The target is a DinB family protein from Bacillales, with the sequence: MEKLEYEWVKQTRQILLDQCKELNEDDFTKEFEFGFQSIRDSLVHVAGCYHAWLGSFVLSETSSPLLTKEVLNTMQVDDIKRYFEQADRYVEKVFEQFTDKFDESIEKELAWRANSGLIRKTPRQLLVHSITHESHHKGQIVAMLRLLGHTPKNTDILGLSAKELTK

The starting binder is a nanobody (VHH), with the sequence: QVQLQESGGGLVQAGGSLRLSCAASGRTSGISIMAWFRQTPGKEREFVAAINLSSGYTLYADSVKGRLTISRGNAKNTVSLQMNVLKPDDTAVYYCAALDFGKYPPTLYWGQGTQVTVSS

Predicted complex (target, then binder):
């Protein structure tokens, strides 16, 4: 996993976030029986995964990586974009600080989950997990958009133009 | 640094009203969401209401919906909580909170709290 490949992840996320910004409040917050309930909940959950595993576990830069449910439930798309931008800084720091240690295990308790026990993971595992976890939930959000009657925009990496791919 | 100052607490009879205010000062440019929480002794802090300062979107706990109203104040980075039809169960210390996305990591700041006491 290289920095360029993460840029593609960010570019496809931006397409999704821009579409979500056009939703009315009822659509943005409608709960479904799958995924993380709503489009808003799913987006916040995706960003929170980066904050928790990379920001707290790998980097030890925060002991409270997740915001309270109530604070998260007042977020609009622009707040979620900022939450992702901070998550992107964690990803950048992992590339900068852990390249030589990508396969070195980290073993500790989770700062955000009481009674987690000792967790043993590598920075490589957690980076790949965070990116693939985002892709998993993106698929669910796209399904929610279709169920709400919206045509989802193309958020596949292969849907990026040559200009977007060289950014 | 963000500093939050609550005001407007006090003693009121059941069925009465109070208006709480909270002003944020210091480095406030990154504040996007302000909220009220409350706490009774021996219990965890309980969410009351929140407002997104740029959009005006509001969220309320079920226990206060219809009786309490959060709004943006006239001054920048000020919010208020209008509290109507107060019950003894509303007695608590009310805390203002502000989420600052201008900090890395995002930081939730807390005020000192203001006491609200509702008598029978």
């Amino acid at each position: 996993m290289e920095k360029l490949e993460y840029e593609w992840v960010k570019q496809t996320r931006q397409i999704l976030l821009d579409q979500c910004k056009e939703l009315n409040e009822d659509d943005f917050t409608k709960e479904f029986e799958f995924g993380f309930q709503s489009i808003r909940d799913s987006l916040v959950h995706v960003a929170g995964c980066y904050h928790a595993w990379l920001g707290s576990f790998v980097l030890s830069e925060t002991s409270s990586p997740l915001l309270t449910k109530e604070v998260l439930n007042t977020m609009q798309v622009d707040d979620i974009k900022r939450y992702f931008e901070q998550a992107d800084r964690y990803v950048e720091k992992v590339f900068e600080q852990f390249t030589d240690k990508f396969d070195e295990s980290i073993e500790k308790e989770l700062a955000w989950r009481a009674n987690s026990g000792l967790i043993r993971k590598t920075p490589r595992q957690l980076l790949v997990h965070s990116i693939t976890h985002e892709s998993h939930h993106k698929g669910q959000i796209v399904a929610m958009l279709r169920l709400l009657g919206h045509t989802p925009k193309n958020t596949d990496i292969l849907g990026l133009s040559a200009k977007e791919l060289t950014k | 640094q963000v500093q939050l100052q609550e005001s407007g607490g006090g003693l009121v009879q059941a069925g009465g009203s109070l208006r709480l205010s909270c002003a944020a000062s210091g480095r406030t440019s990154g504040i996007s969401i302000m909220a009220w929480f409350r706490q009774t002794p021996g219990k965890e802090r309980e969410f009351v209401a929140a407002i997104n300062l740029s959009s005006g979107y509001t969220l309320y706990a079920d226990s206060v919906k219809g009786r309490l109203t959060i709004s943006r104040g006239n001054a920048k980075n000020t919010v208020s909580l209008q509290m109507n039809v107060l019950k003894p169960d509303d007695t608590a210390v009310y805390y203002c909170a502000a989420l600052d996305f201008g900090k890395y990591p995002p930081t939730l700041y807390w005020g000192q709290g203001t006491q609200v006491t509702v008598s029978s």

The site is largely helical. The binder's CDR1 and CDR2 sit around target T74, while CDR3 extends across target D79, R82, Y83, Q86 and Y90. Numbering is sequential along each chain and follows no antibody scheme. All structures and binding effects here come from computation, not measurement. Each candidate is built on, and compared with, the best design so far, called the baseline.

The first candidate, Y to A at position 57, is predicted to bind the target worse. In CDR2, Y57 hydrogen-bonds to target E25 and rests against target T74. Alanine lacks both the ring and the hydroxyl, a plausible cost, but the candidate has no reliable pose to confirm this.

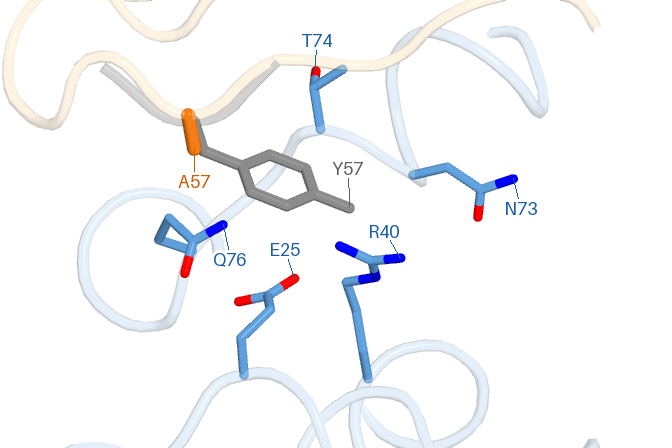
Y to A at position 57 is overlaid on the earlier pose, with the old side chain gray, the new one orange and target residues, including E25 and T74, blue. Here and below, any dashes link polar atoms that lie close in one sampled model; the text goes by what most predictions agree on, which may be fewer bonds.

When Y to K at position 57 is introduced, the modelled complex is weaker. Lysine could in principle pair with target E25, yet no dependable binding geometry emerges. A positive charge apparently cannot stand in for the tyrosine.

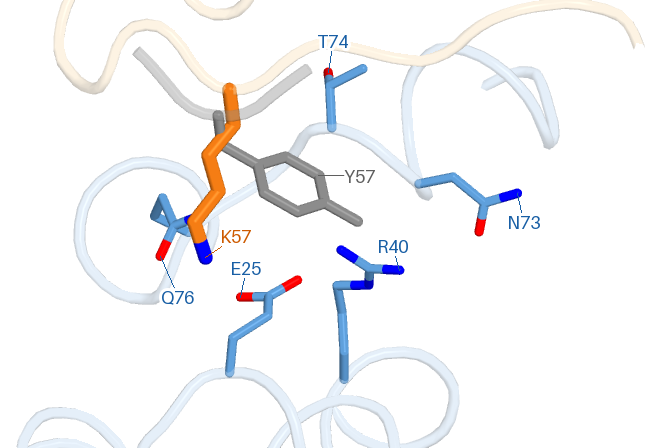
Y to K at position 57 is shown with target E25, R40 and T74.

With I to E at position 33 and L to Y at position 59, the computed verdict is impaired binding. Binder I33 lies against target T74 and M75, and binder L59 against target E70, N73 and T74. Added charge or bulk may fit poorly here, but the pose is uncertain and neither mutation is tested alone.

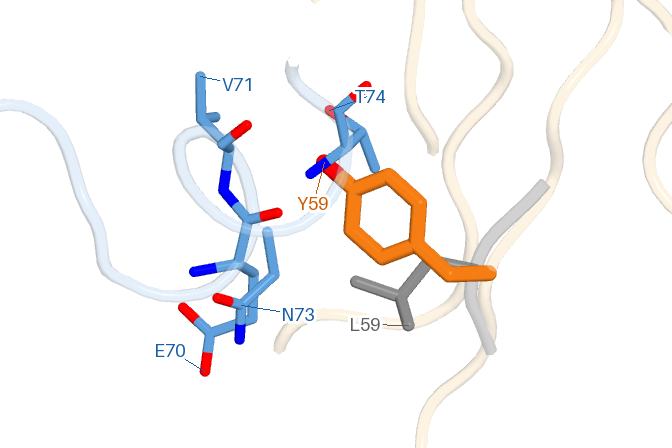
L to Y at position 59 is overlaid on the earlier pose beside target E70, N73 and T74.

The main point about L to R at position 59 is that it greatly strengthens the predicted interaction. The pose shifts, and R59 forms a salt bridge with target E25, meets target Q76 and hydrogen-bonds to the backbone of target N73. Framework F37 also settles against target E70 and T74. These gains seem to outweigh the nearby positive charge of target R40 and a lost hydrogen bond from binder N52 to the target T74 backbone. This candidate becomes the baseline.

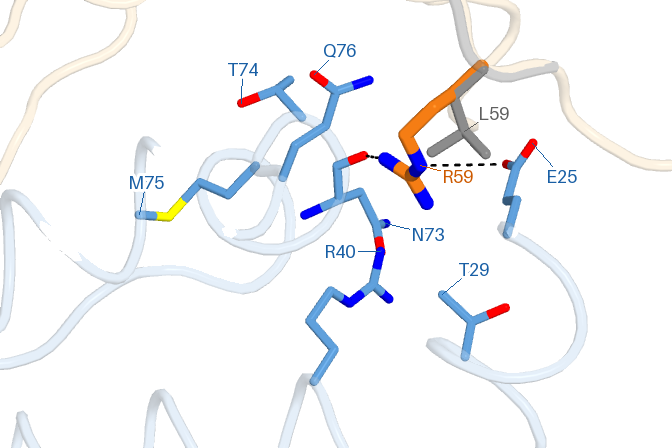
L to R at position 59 is shown near target E25, R40, N73 and Q76, with the old binder overlaid on the new pose.

For N to H at position 52, the predicted outcome is a large loss of affinity. In CDR2, N52 only grazes target Q76 and D79, whereas H52 leans on the first and hydrogen-bonds to the second. These closer contacts do not explain the loss.

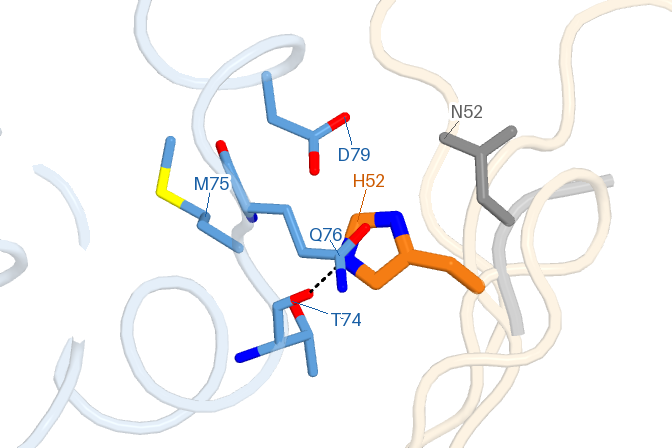
N to H at position 52 is shown with target Q76 and D79.

The candidate pairing N to H at position 52 with K to E at position 103 is expected to bind worse. H52 repeats its contacts, and in CDR3, E103 brushes target Q86 where K103 has no stable partner. The pose moves, taking binder F37 off target E70 and T74 and binder F47 off target N73, which may contribute.

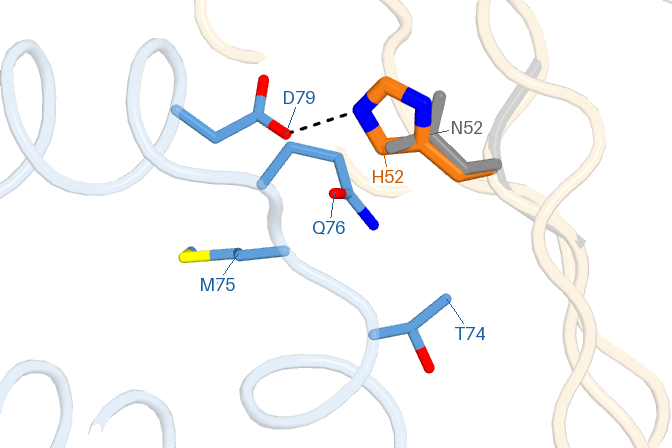
N to H at position 52 is shown near target Q76 and D79, with the old binder overlaid on the new pose.

When F to I at position 101 and P to F at position 105 are introduced into CDR3, the modelled complex is about as tight as before. I101 keeps target D79 and R82 and adds target M75 and Y83, while position 105 trades target S64 and P65 for E61 and Y90. The pose shifts, and the gains may be offset by lost framework contacts. The baseline stands.

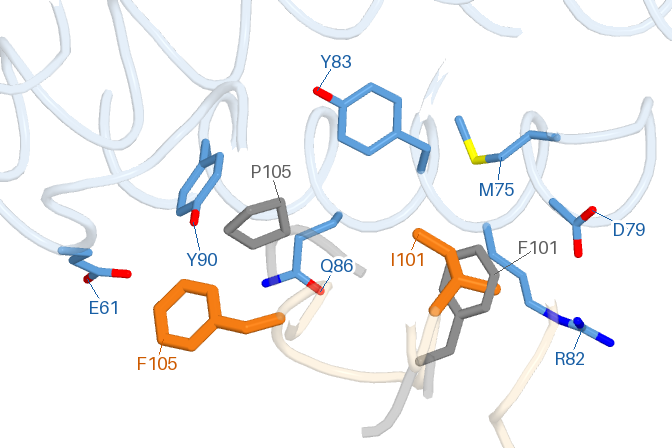
F to I at position 101 and P to F at position 105 are shown with target E61, D79, R82, Y83 and Y90.

With I to T at position 33 and N to H at position 52, the computed verdict is essentially unchanged binding. In CDR1, I33 rests on target T74 and D79, whereas T33 hydrogen-bonds to that aspartate, as does its neighbour S32. H52 now lies against target D78. Because H52 alone is costly, threonine appears to compensate, but the pair is not retained.

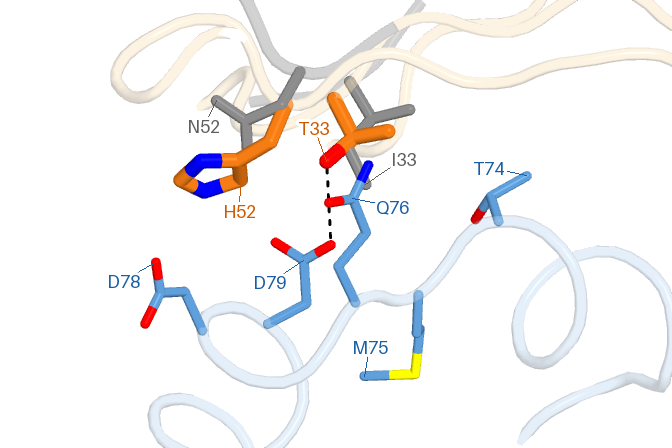
I to T at position 33 and N to H at position 52 are shown with target T74, D78 and D79.

Together, R to S at position 59 and P to L at position 105 greatly weaken the predicted interaction. S59 still touches target E25 but lacks the salt bridge and the contacts with target N73 and Q76. L105 keeps target P65 and exchanges target S64 for Y83. Shorter reach at 59, loss of proline's rigidity at 105, or both could be responsible.

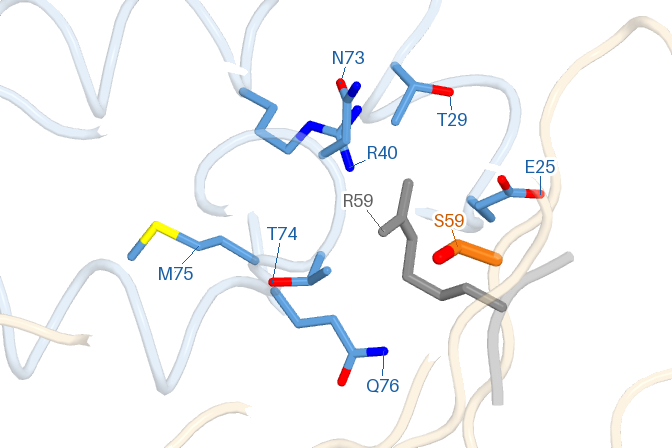
R to S at position 59 is shown with target E25, N73 and Q76.

For I to T at position 33 with K to S at position 103, the predicted outcome is a gain of affinity. T33 and S32 again hydrogen-bond to target D79, whose carboxylate probably suits a hydroxyl better than isoleucine's hydrocarbon. Position 103, previously unengaged, makes a backbone hydrogen bond to target Q86, and framework R45 gains a salt bridge with target E70. Both mutations join R59 in the baseline.

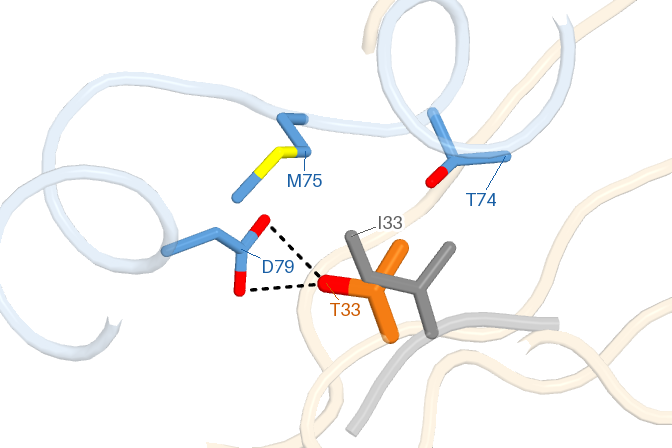
I to T at position 33 is shown with target T74, M75 and D79.

The candidate with Y to R at position 104 and L to R at position 108 is predicted to bind far worse. In CDR3, Y104 lies along target Q86, R89 and Y90, while R104 makes only glancing contacts. L108 covers target E70, V71 and T74; R108 gives up the valine and forms a salt bridge with the glutamate. Binder F37 and R45 both lose target E70, so the new ion pair may simply displace existing interactions.

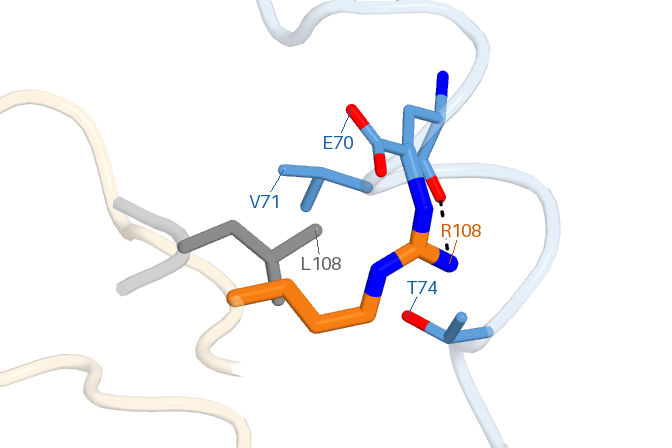
L to R at position 108 is shown with target E70, V71 and T74.

When S to N at position 32 and L to M at position 99 are introduced, the modelled complex is much weaker. N32 loses serine's hydrogen bond to target D79 and scarcely reaches target R82. In CDR3, M99 spreads beyond target D79 to V71, T74 and M75, but binder R45 loses its salt bridge. The wider packing apparently does not repay the lost polar contacts.

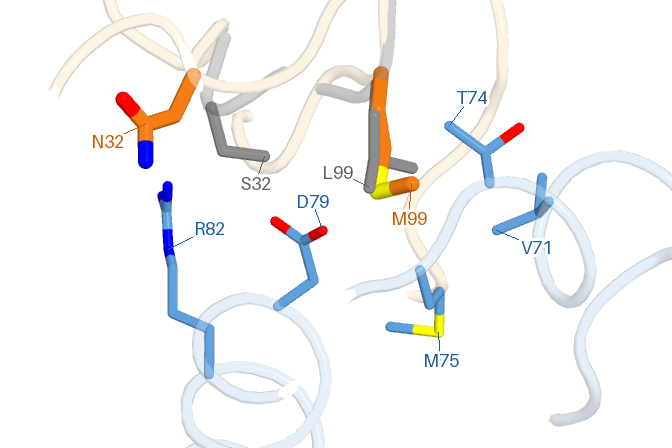
L to M at position 99 and S to N at position 32 are shown with target V71, M75, D79 and R82.

With S to A at position 32 and L to K at position 108, the computed verdict is severely impaired binding. A32 touches target R82 but has no hydroxyl for target D79. K108 keeps leucine's contacts and adds hydrogen bonds to target T74 and the target E70 backbone. As with arginine here, binder F37 and R45 lose target E70, so either mutation could be at fault.

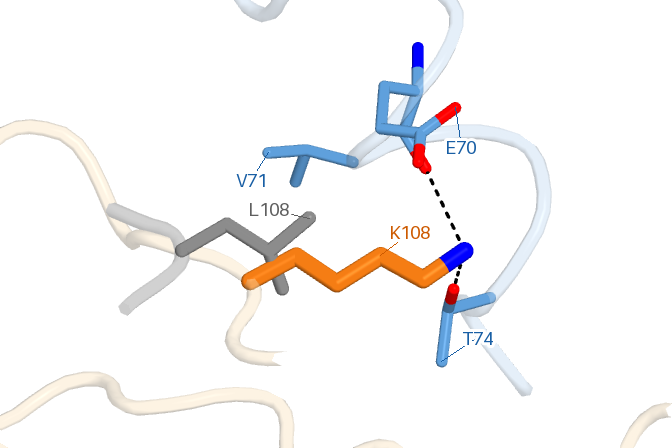
L to K at position 108 is shown with target E70, V71 and T74.

The effect of S to N at position 32 with L to Y at position 108 is a greatly weakened predicted interaction. Y108 preserves leucine's packing and hydrogen-bonds to target T74, while N32 leaves target D79 for R82. Every candidate that replaces S32 loses the bond to target D79 and fares badly, which suggests that serine matters, although each carries a second mutation.

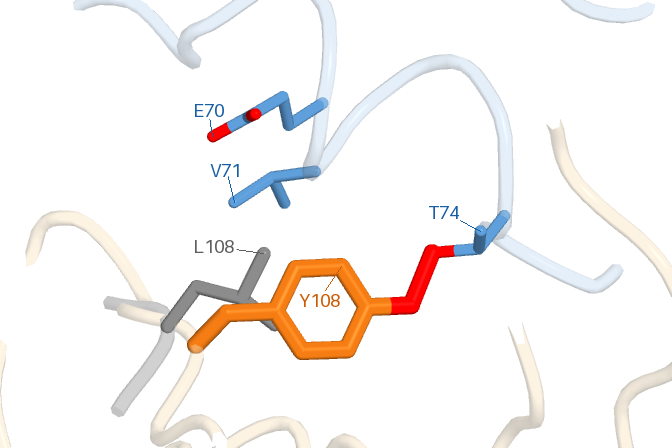
L to Y at position 108 is shown with target E70, V71 and T74.

For F to Y at position 101 with P to I at position 106, the predicted outcome is a large loss of affinity. Y101 gains hydrogen bonding to target D79 but loses target Y83, and I106 keeps target Y83 but loses target L67. The backbone bond from binder S103 to target Q86 also disappears, suggesting that CDR3 sits less well.

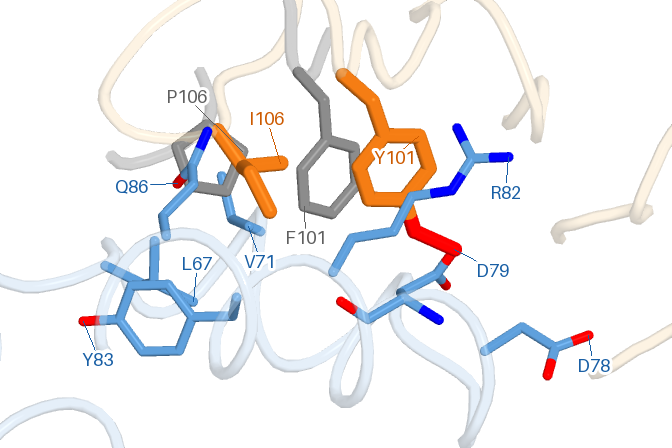
F to Y at position 101 and P to I at position 106 are shown with target L67, D79, R82 and Y83.

The candidate with R to L at position 59 and Y to S at position 104 is predicted to bind better. Leucine forgoes the salt bridge but lies against target E25 and Q76, rather than its partners in the starting pose. It also removes a positive charge near target R40, which may help. S104 gives up target R89, stays against target Q86 and hydrogen-bonds to target Y90. Neither mutation can be credited alone, and both enter the baseline.

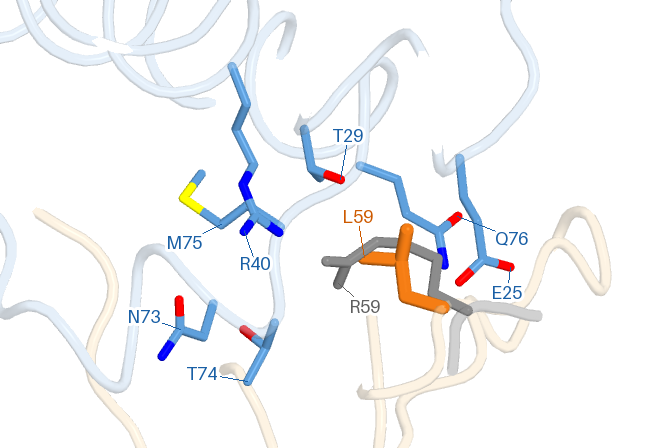
R to L at position 59 is shown with target E25, R40 and Q76.

When A to V at position 50 is introduced, the modelled complex is about equally tight. Either side chain meets target T74 from CDR2. Binder T33 gains packing against target D79 while binder S32 loses its hydrogen bond there, so small changes may cancel. Alanine stays.

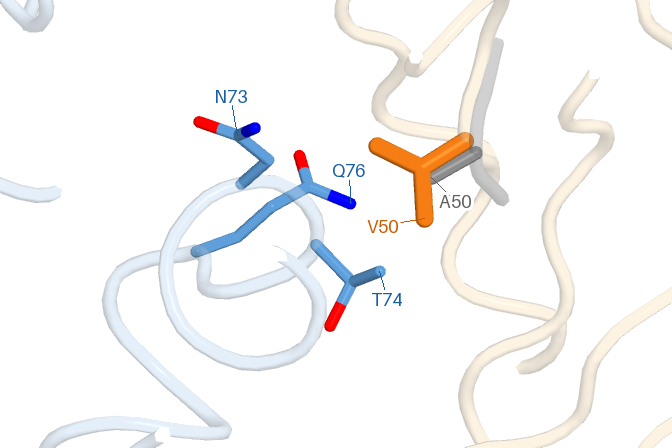
A to V at position 50 is shown with target N73, T74 and Q76.

With S to W at position 55 and P to Q at position 105, the computed verdict is impaired binding. Like serine, W55 only skims target D78 from CDR2. Q105 hydrogen-bonds to target H51 and keeps target P65, but loses proline's contacts with target S64 and L67. Binder S104 also loses its bond to target Y90, so a disturbed CDR3 is a plausible cause.

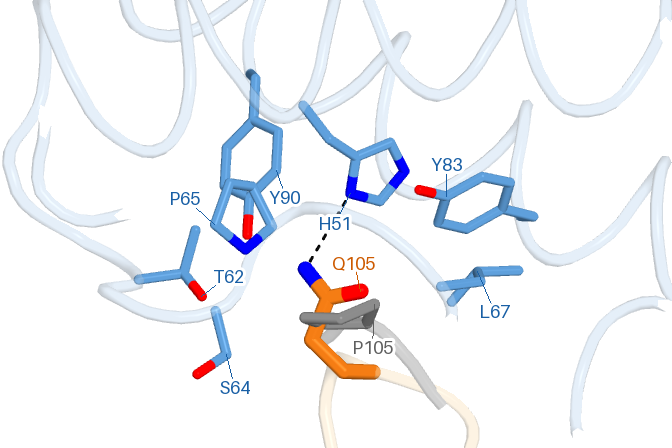
P to Q at position 105 is shown with target H51, S64, P65 and L67.

The best design overall carries I to T at position 33, K to S at position 103 and Y to S at position 104, with position 59 back at leucine. It is predicted to bind far better than the start, through a confidently modelled interface. Its sequence is: QVQLQESGGGLVQAGGSLRLSCAASGRTSGISTMAWFRQTPGKEREFVAAINLSSGYTLYADSVKGRLTISRGNAKNTVSLQMNVLKPDDTAVYYCAALDFGSSPPTLYWGQGTQVTVSS

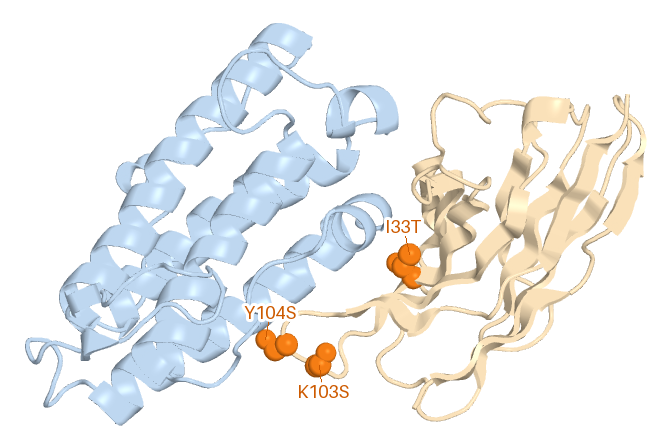
The whole final complex is shown with the target pale blue, the binder pale orange and the side chains that differ from the start as orange spheres.

Against this target, the predictions favor small hydroxyl side chains at binder positions 32 and 33, facing target D79. In CDR3, they favor serines at 103 and 104 near target Q86 and Y90, and nonpolar packing around them: L99 and F101 on the target helix bearing D79, P105 and P106 on the target loop around L67, and L108 on target E70 and V71. In CDR2, they favor tyrosine at 57 and leucine or arginine at 59, long enough to reach target E25 and Q76, while position 50 accepts alanine or valine. The framework contributes too, with aromatic F37, F47 and W110 along target E70 to T74, and salt bridges from R45 to target E70 and from K65 to target E25 and D26.

The predictions disfavor alanine or lysine at binder position 57, and histidine at 52 alongside I33. On the weaker evidence of paired mutations, they also disfavor replacing S32 or P106, or putting a basic or aromatic residue at 108. An added hydrogen bond or salt bridge is no guarantee of higher predicted affinity, particularly when it displaces contacts elsewhere.